The binder covers a mostly helical surface of a four helix bundle protein from Comamonas, where nonpolar side chains lie among charged ones. It is a 64-residue minibinder that meets this surface with its first two helices. All structures and binding effects here are model predictions, and none is an experimental finding.

Target sequence: MALTTDLDIYKQASGLLSLAIDVQAQIPRAFRASMGCRIADECVELLVLIGRANAARTGPARAAHIDALLERLEVARFLLRAAHDHKQRLISTSLWTRSIAISDSISKQAHGWLKSARQRP

Starting binder, the first working design: MSIAEKVEEILKEAIKLYKRAGNNKKQKKLLRLMFDLFVKEDYKSDDEKIRELAKKYKKKFDAQ

Backbone model:
Amino acid sequence: MALTTDLDIYKQASGLLSLAIDVQAQIPRAFRASMGCRIADECVELLVLIGRANAARTGPARAAHIDALLERLEVARFLLRAAHDHKQRLISTSLWTRSIAISDSISKQAHGWLKSARQRP
Amino acid sequence: MSIAEKVEEILKEAIKLYKRAGNNKKQKKLLRLMFDLFVKEDYKSDDEKIRELAKKYKKKFDAQ
């Protein structure tokens, strides 16, 4: 493990996946396959991208994985907001608010990591 | 919290998440990939504690 910051982003992304699994269990059965499962899948993809960024051997390769991480994070944010804003209110404001706090932390750490990665050959 | 303690927390949480994925084959496959990527870097650590944690938790993961 290269940096303490890398460890903290793993912890936050693991927390977001844990929350996504909670959301999946709470979403009405009719929406679990289309919305609940999709949210959890996106959160698992974030963890894989963090792992690939950590294992990358060059700054440009690492930066590419972090850019992809930030793009997928926005997809996860969009799906969570859509679930909250759904007319049947598929997730609570409490869960959605928690997801915002976690995703903001991931975004901040990813941007710092991206800046560092771009400064290296 | 020490770096070794953070590593152990991450390894433990990954196993919990793998179990929670239940019958979702895609999620389990991706979590295994993430776990293997993580421990591969831990095997290379200069810290003996971290290398031993990687070996310990890889065994535990594979027993799932």
């Amino acid at each position: 493990m290269a940096l303490t910051t890398d460890l903290d982003i793993y912890k936050q992304a693991s927390g977001l996946l844990s929350l996504a699994i909670d959301v999946q269990a709470q979403i009405p059965r009719a929406f679990r396959a289309s919305m609940g499962c999709r949210i959890a899948d996106e959160c698992v993809e974030l963890l894989v991208l963090i792992g690939r960024a950590n294992a990358a051997r060059t700054g440009p390769a690492r930066a590419a994985h972090i850019d992809a991480l930030l793009e997928r994070l926005e997809v996860a944010r969009f799906l969570l907001r859509a679930a909250h804003d759904h007319k049947q209110r598929l997730i609570s404001t409490s869960l959605w608010t928690r997801s915002i706090a976690i995703s903001d932390s991931i975004s901040k750490q990813a941007h710092g990591w991206l800046k560092s990665a771009r400064q290296r050959p | 919290m020490s770096i070794a303690e953070k590593v152990e927390e991450i390894l433990k949480e990954a196993i919990k998440l793998y179990k929670r994925a239940g019958n979702n084959k895609k999620q389990k496959k991706l979590l295994r990939l993430m776990f293997d990527l993580f421990v591969k870097e831990d095997y290379k650590s200069d810290d003996e504690k971290i290398r031993e944690l990687a070996k310990k938790y890889k065994k535990k993961f594979d027993a799932q």

What happens to predicted binding with K6E/E9R/E41Y? It gets far weaker. The binder's K6 and E9 form salt bridges with the target's D8 and K11, and both charges are reversed, while a bulky ring replaces E41 against the target's A55. The design has no reliable pose, so the cause stays open.

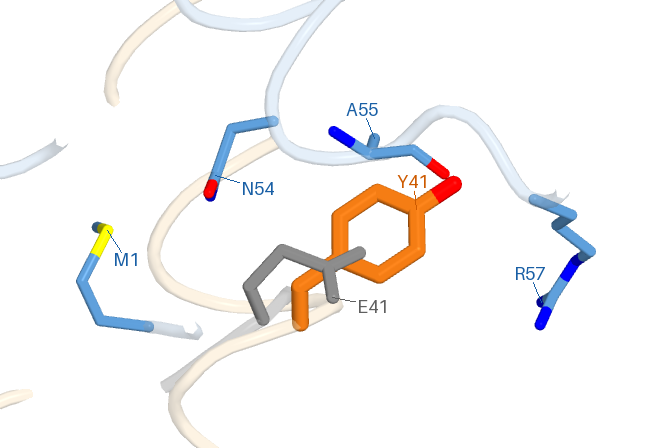
E41Y overlaid on the earlier pose near target N54, A55 and R57, with the old side chain gray, the new one orange and target residues blue. Throughout, dashed lines are the polar contacts of just the one model drawn; the text goes by what most predictions agree on, which may be fewer bonds.

Does M1K/L17E/K26N leave modelled binding better or worse? Far worse. Binder M1 and K26 only graze the target, but L17 in the first helix rests against target S14, L17 and S18. No dependable pose emerges, and burying a charge there is a plausible reason.

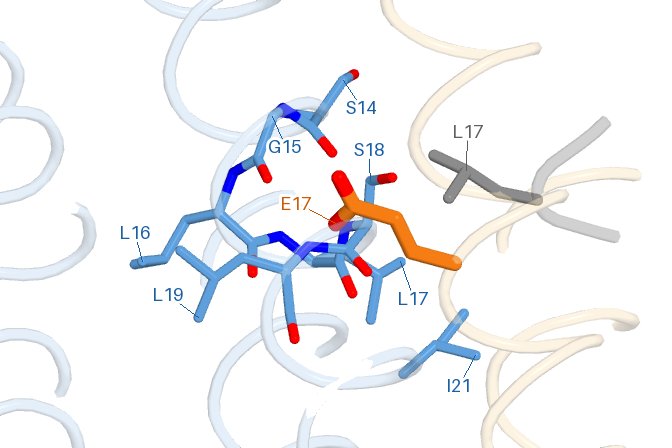
L17E overlaid on the earlier pose, with target S14, L17, S18 and I21.

What is the predicted effect of L17Q/L33W/F38M on binding? Strongly negative. Binder L17 turns polar, L33 grows much larger beside target V48, and F38 loses the ring that lies against target L7 and Y10. Without a credible pose, these changes cannot be told apart.

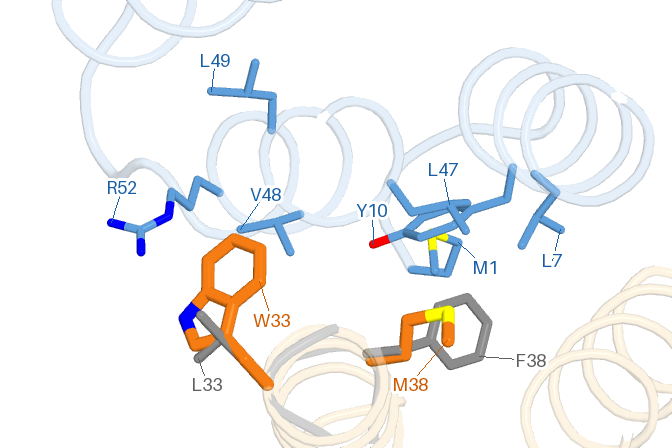
L33W/F38M overlaid on the earlier pose, with target L7, Y10 and V48.

Is L30M/F38R expected to increase affinity? No, a large decrease is expected. Methionine keeps binder position 30 nonpolar beside target V44, E45 and V48, whereas arginine brings a charge to target L7 and Y10. The latter seems the harsher change, though the pose is too uncertain to tell.

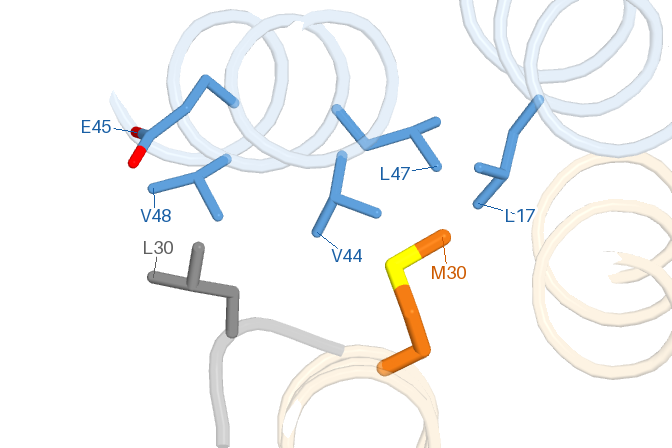
L30M overlaid on the earlier pose, with target V44, E45 and V48.

Is the interaction likely to be reinforced by E9V/L31D? No, it is predicted to be badly undermined. Valine cannot keep the salt bridge from binder E9 to target K11, and aspartate puts a charge where binder L31 meets nonpolar target V44. Either could explain the lack of a convincing pose.

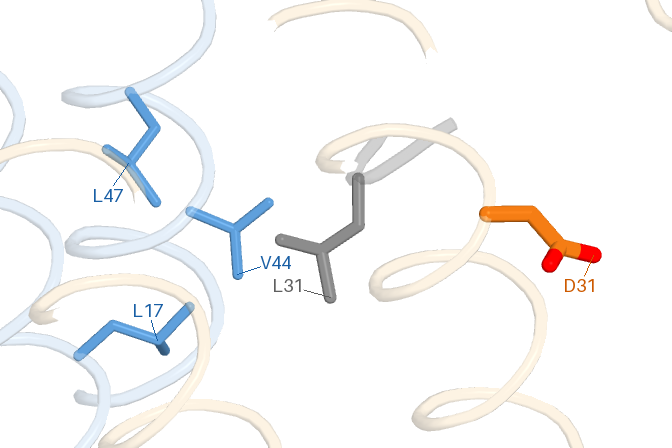
L31D overlaid on the earlier pose, with target L17, V44 and L47.

What does L30K/M34F/D42S do to predicted affinity? It raises it. In the binder's second helix, K30 keeps leucine's packing on target V44 and V48 and forms a salt bridge with E45, suiting a spot where nonpolar surface meets an acid. Binder F34 lies against target Y10 and L47 but loses methionine's contact with V48, and position 42 still only brushes target M1. Elsewhere, binder L31 gains target L17, while contacts with target L7, D8 and R52 drop away. Credit belongs to the set, which becomes the working design.

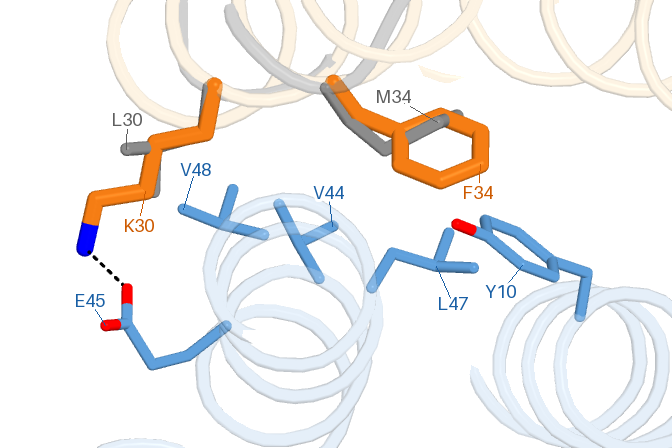
L30K/M34F with target Y10, V44, E45, L47 and V48.

What happens to computed binding with L17F/L37F? It gets much weaker. Rings replace the binder leucines facing target S14, L17 and S18 and target G51. A glycine lets a neighboring helix come close, so crowding there is possible, but there is no trustworthy pose to confirm it.

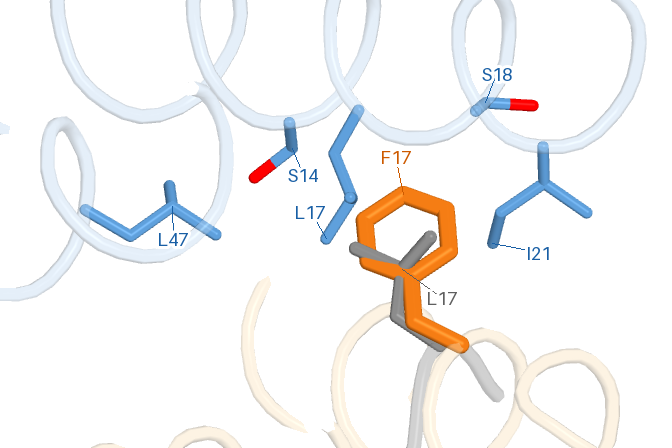
L17F with target S14, L17, S18 and I21.

Is modelled binding better or worse with L17F/R20M/Q27R? Neither, it looks about equal. Binder F17 keeps leucine's contacts and reaches target I21, which casts more suspicion on L37F in the previous design. Binder M20 still touches I21 but gives up arginine's hydrogen bond to target S18 and salt bridge with D22. Binder R27 trades a hydrogen bond to target D41 for a salt bridge and bonds to Q24. Gains and losses may cancel, and the working design stands.

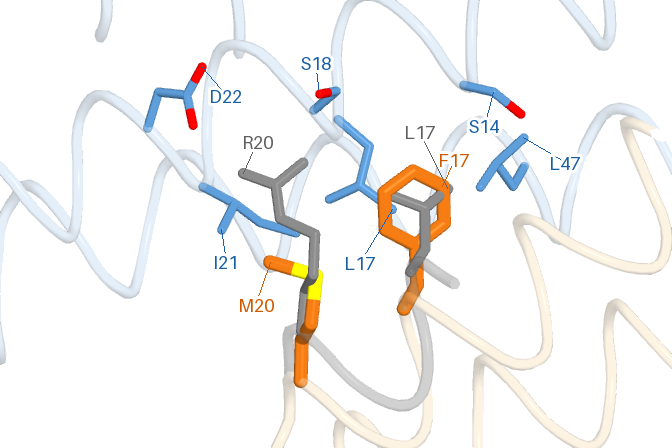
L17F/R20M with target S14, L17, S18, I21 and D22.

What is the predicted effect of K6E/A21L? Positive. Binder position 6 keeps its packing on target L7 and switches its salt bridge from target D6 to K11, despite now sitting near a like charge in D6. Binder L21 reaches target I21, adding nonpolar contact where alanine had no steady partner. Binder Q27 also gains target A40 and the C37 backbone, and F34 gains V48, though L31 loses target L17. Both substitutions join the working design, their separate shares unknown.

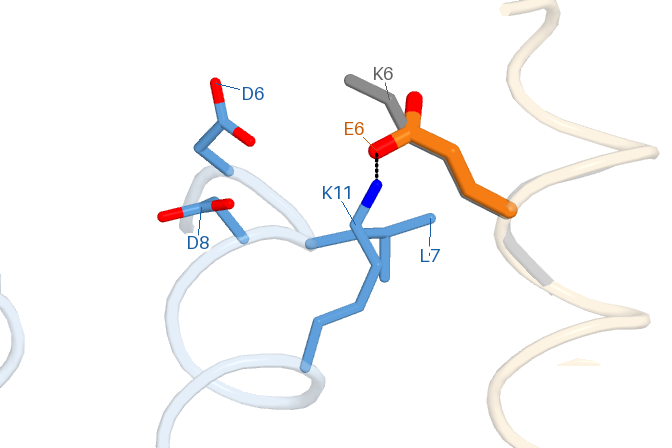
K6E with target D6, L7, D8 and K11.

Is V7T/E41Q expected to increase affinity? No, little change is expected. Binder position 7 only skims target L7 with either side chain, and Q41 rests on target A55 as glutamate does, suggesting that this contact needs no charge. Neither substitution is kept.

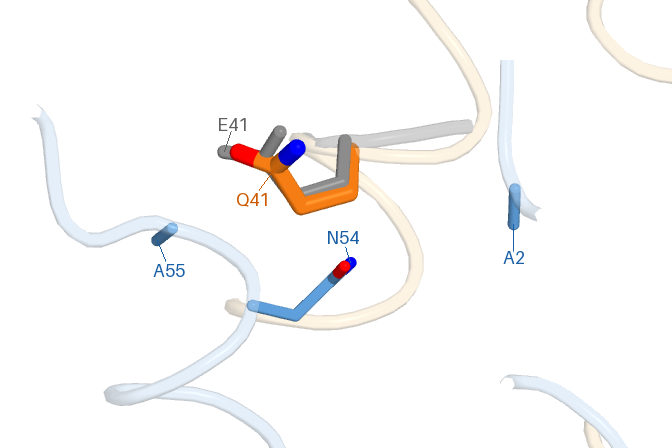
E41Q with target A2, N54 and A55.

Is K30P/E41K/I50L likely to reinforce the interaction? No, the prediction is that it is severely undermined. Proline removes binder K30's salt bridge with target E45 and tends to break helices, making it the leading suspect. However, the charge facing target A55 is also reversed, and no firm pose separates the effects. Binder I50, in the third helix, has no steady target contact to lose.

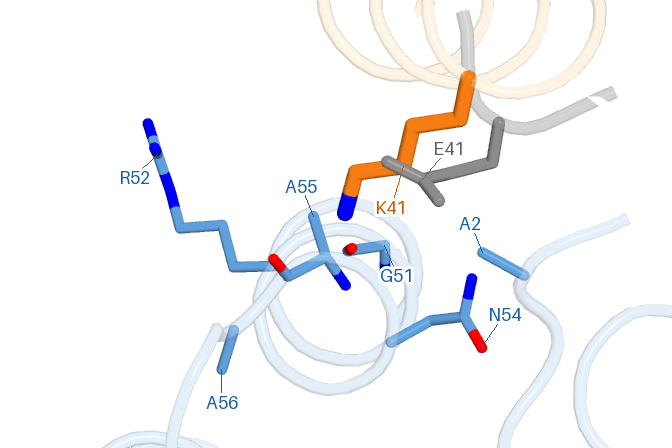
E41K overlaid on the earlier pose, with target R52, N54 and A55.

What does E9Y/N24G/F34L do to computed affinity? It lowers it sharply. Binder Y9 gains packing on target K11, and G24 in the loop loses only a faint touch on target C37. The smaller L34 keeps target Y10 and L47 but misses V48. Binder E6 also loses its salt bridge with K11, R20 its bond to the target S18 backbone, and Q27 its contact with A40. The loosening is widespread and cannot be pinned on one substitution.

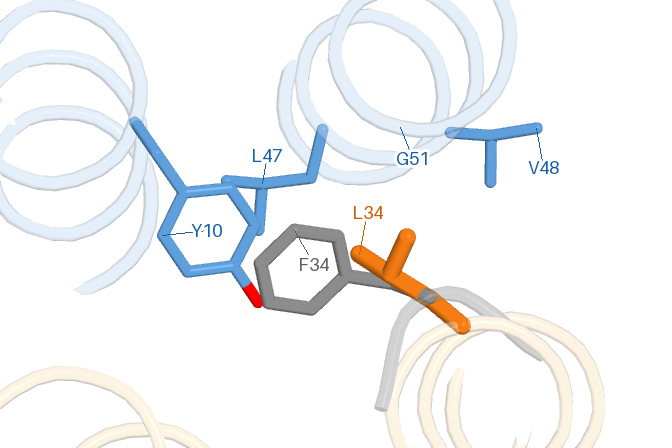
F34L with target Y10, L47, V48 and G51.

What happens to predicted binding with L37I/E41Q? It is roughly unchanged. Binder I37 and Q41 resemble their predecessors in size and keep the contacts with target G51 and A55, although K30 slips off target V44. The working design stays as it is.

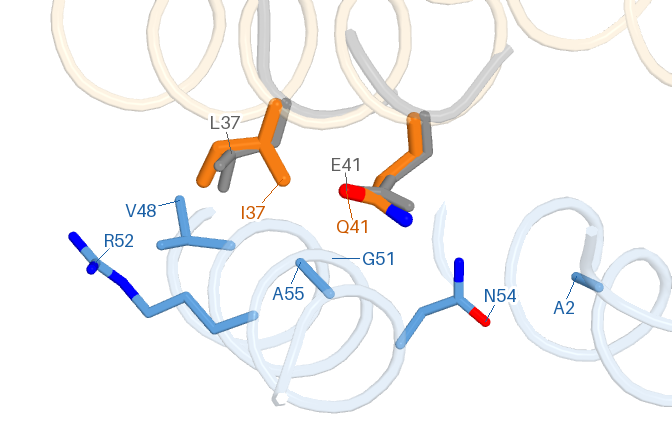
L37I/E41Q with target V48, G51, R52 and A55.

Does L17S/K30V leave modelled binding better or worse? Much worse. Serine gives up binder L17's packing on target S14, L17 and S18, and valine cannot pair with target E45. The binder shifts, with V30 landing on target F31 and S17 grazing target S34, suggesting that one or both original residues help hold it in place.

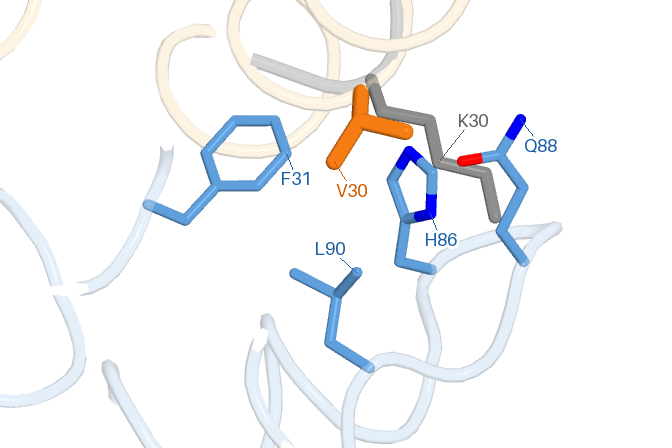
K30V with the old binder overlaid on the new pose, near target F31, H86, Q88 and L90.

What is the computed effect of E6D/L33V? Neutral. The shorter acid at binder position 6 still packs on target L7 and pairs with K11, and binder V33 still reaches target V48. Both positions appear to tolerate trimming, but neither substitution is carried forward.

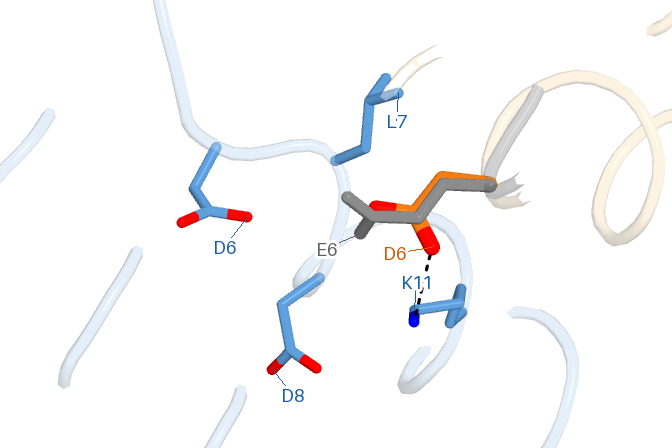
E6D with target D6, L7, D8 and K11.

Is E6D/I10W/L21V expected to increase affinity? No, a decrease is expected. Binder W10 keeps isoleucine's contacts with target L7, Y10 and K11 and adds a hydrogen bond to S14, but V21 nearly loses target I21. Binder R20 and Q27 lose their bonds to the target backbone, despite small packing gains elsewhere. Since E6D is tolerated in the previous design and keeps its salt bridge here, the bulkier W10 or shorter V21 is the likelier cause.

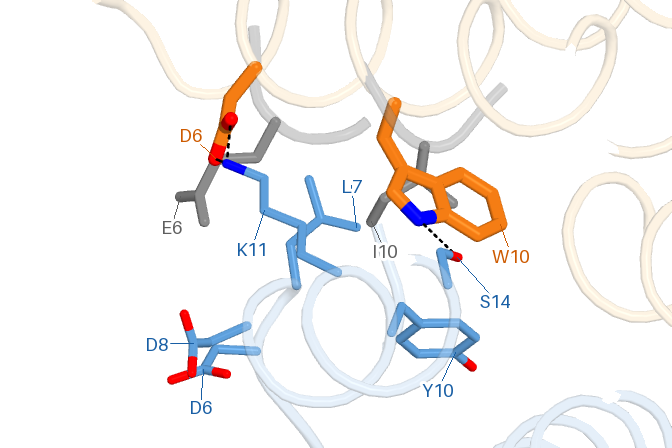
E6D/I10W with target L7, Y10, K11 and S14.

The best design overall carries K6E/A21L/L30K/M34F/D42S. It has a confidently modelled interface and is predicted to bind far better than the starting binder.

Final sequence: MSIAEEVEEILKEAIKLYKRLGNNKKQKKKLRLFFDLFVKESYKSDDEKIRELAKKYKKKFDAQ

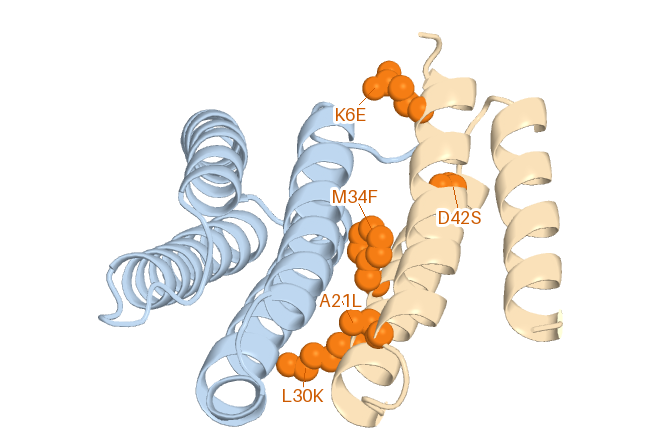
The final complex, with the target pale blue, the binder pale orange and side chains that differ from the start as orange spheres.

For this target, the predictions favor a nonpolar center. Binder I10, F34 and F38 gather around target Y10, also covering L7, L47 and V48. Position 17 suits leucine or possibly phenylalanine against target L17, position 21 leucine against target I21, position 33 leucine or valine against target V48, and position 37 leucine or isoleucine over target G51.

Around that center, they favor side chains that both pack and make polar contacts: an acid at binder position 6 for target K11, lysine at 30 for target E45, arginine at 20 for target S18 and D22, and glutamine at 27 for target D41, though the last two can be exchanged alongside L17F at no clear cost. Glutamate and glutamine serve about equally at binder position 41.

They argue against polar residues at binder position 17, charges at 31 or 38, proline at 30, large rings at 10, 33 or 37, and smaller side chains at 21 or 34. Each of these appears only alongside other substitutions, so each warning is an inference.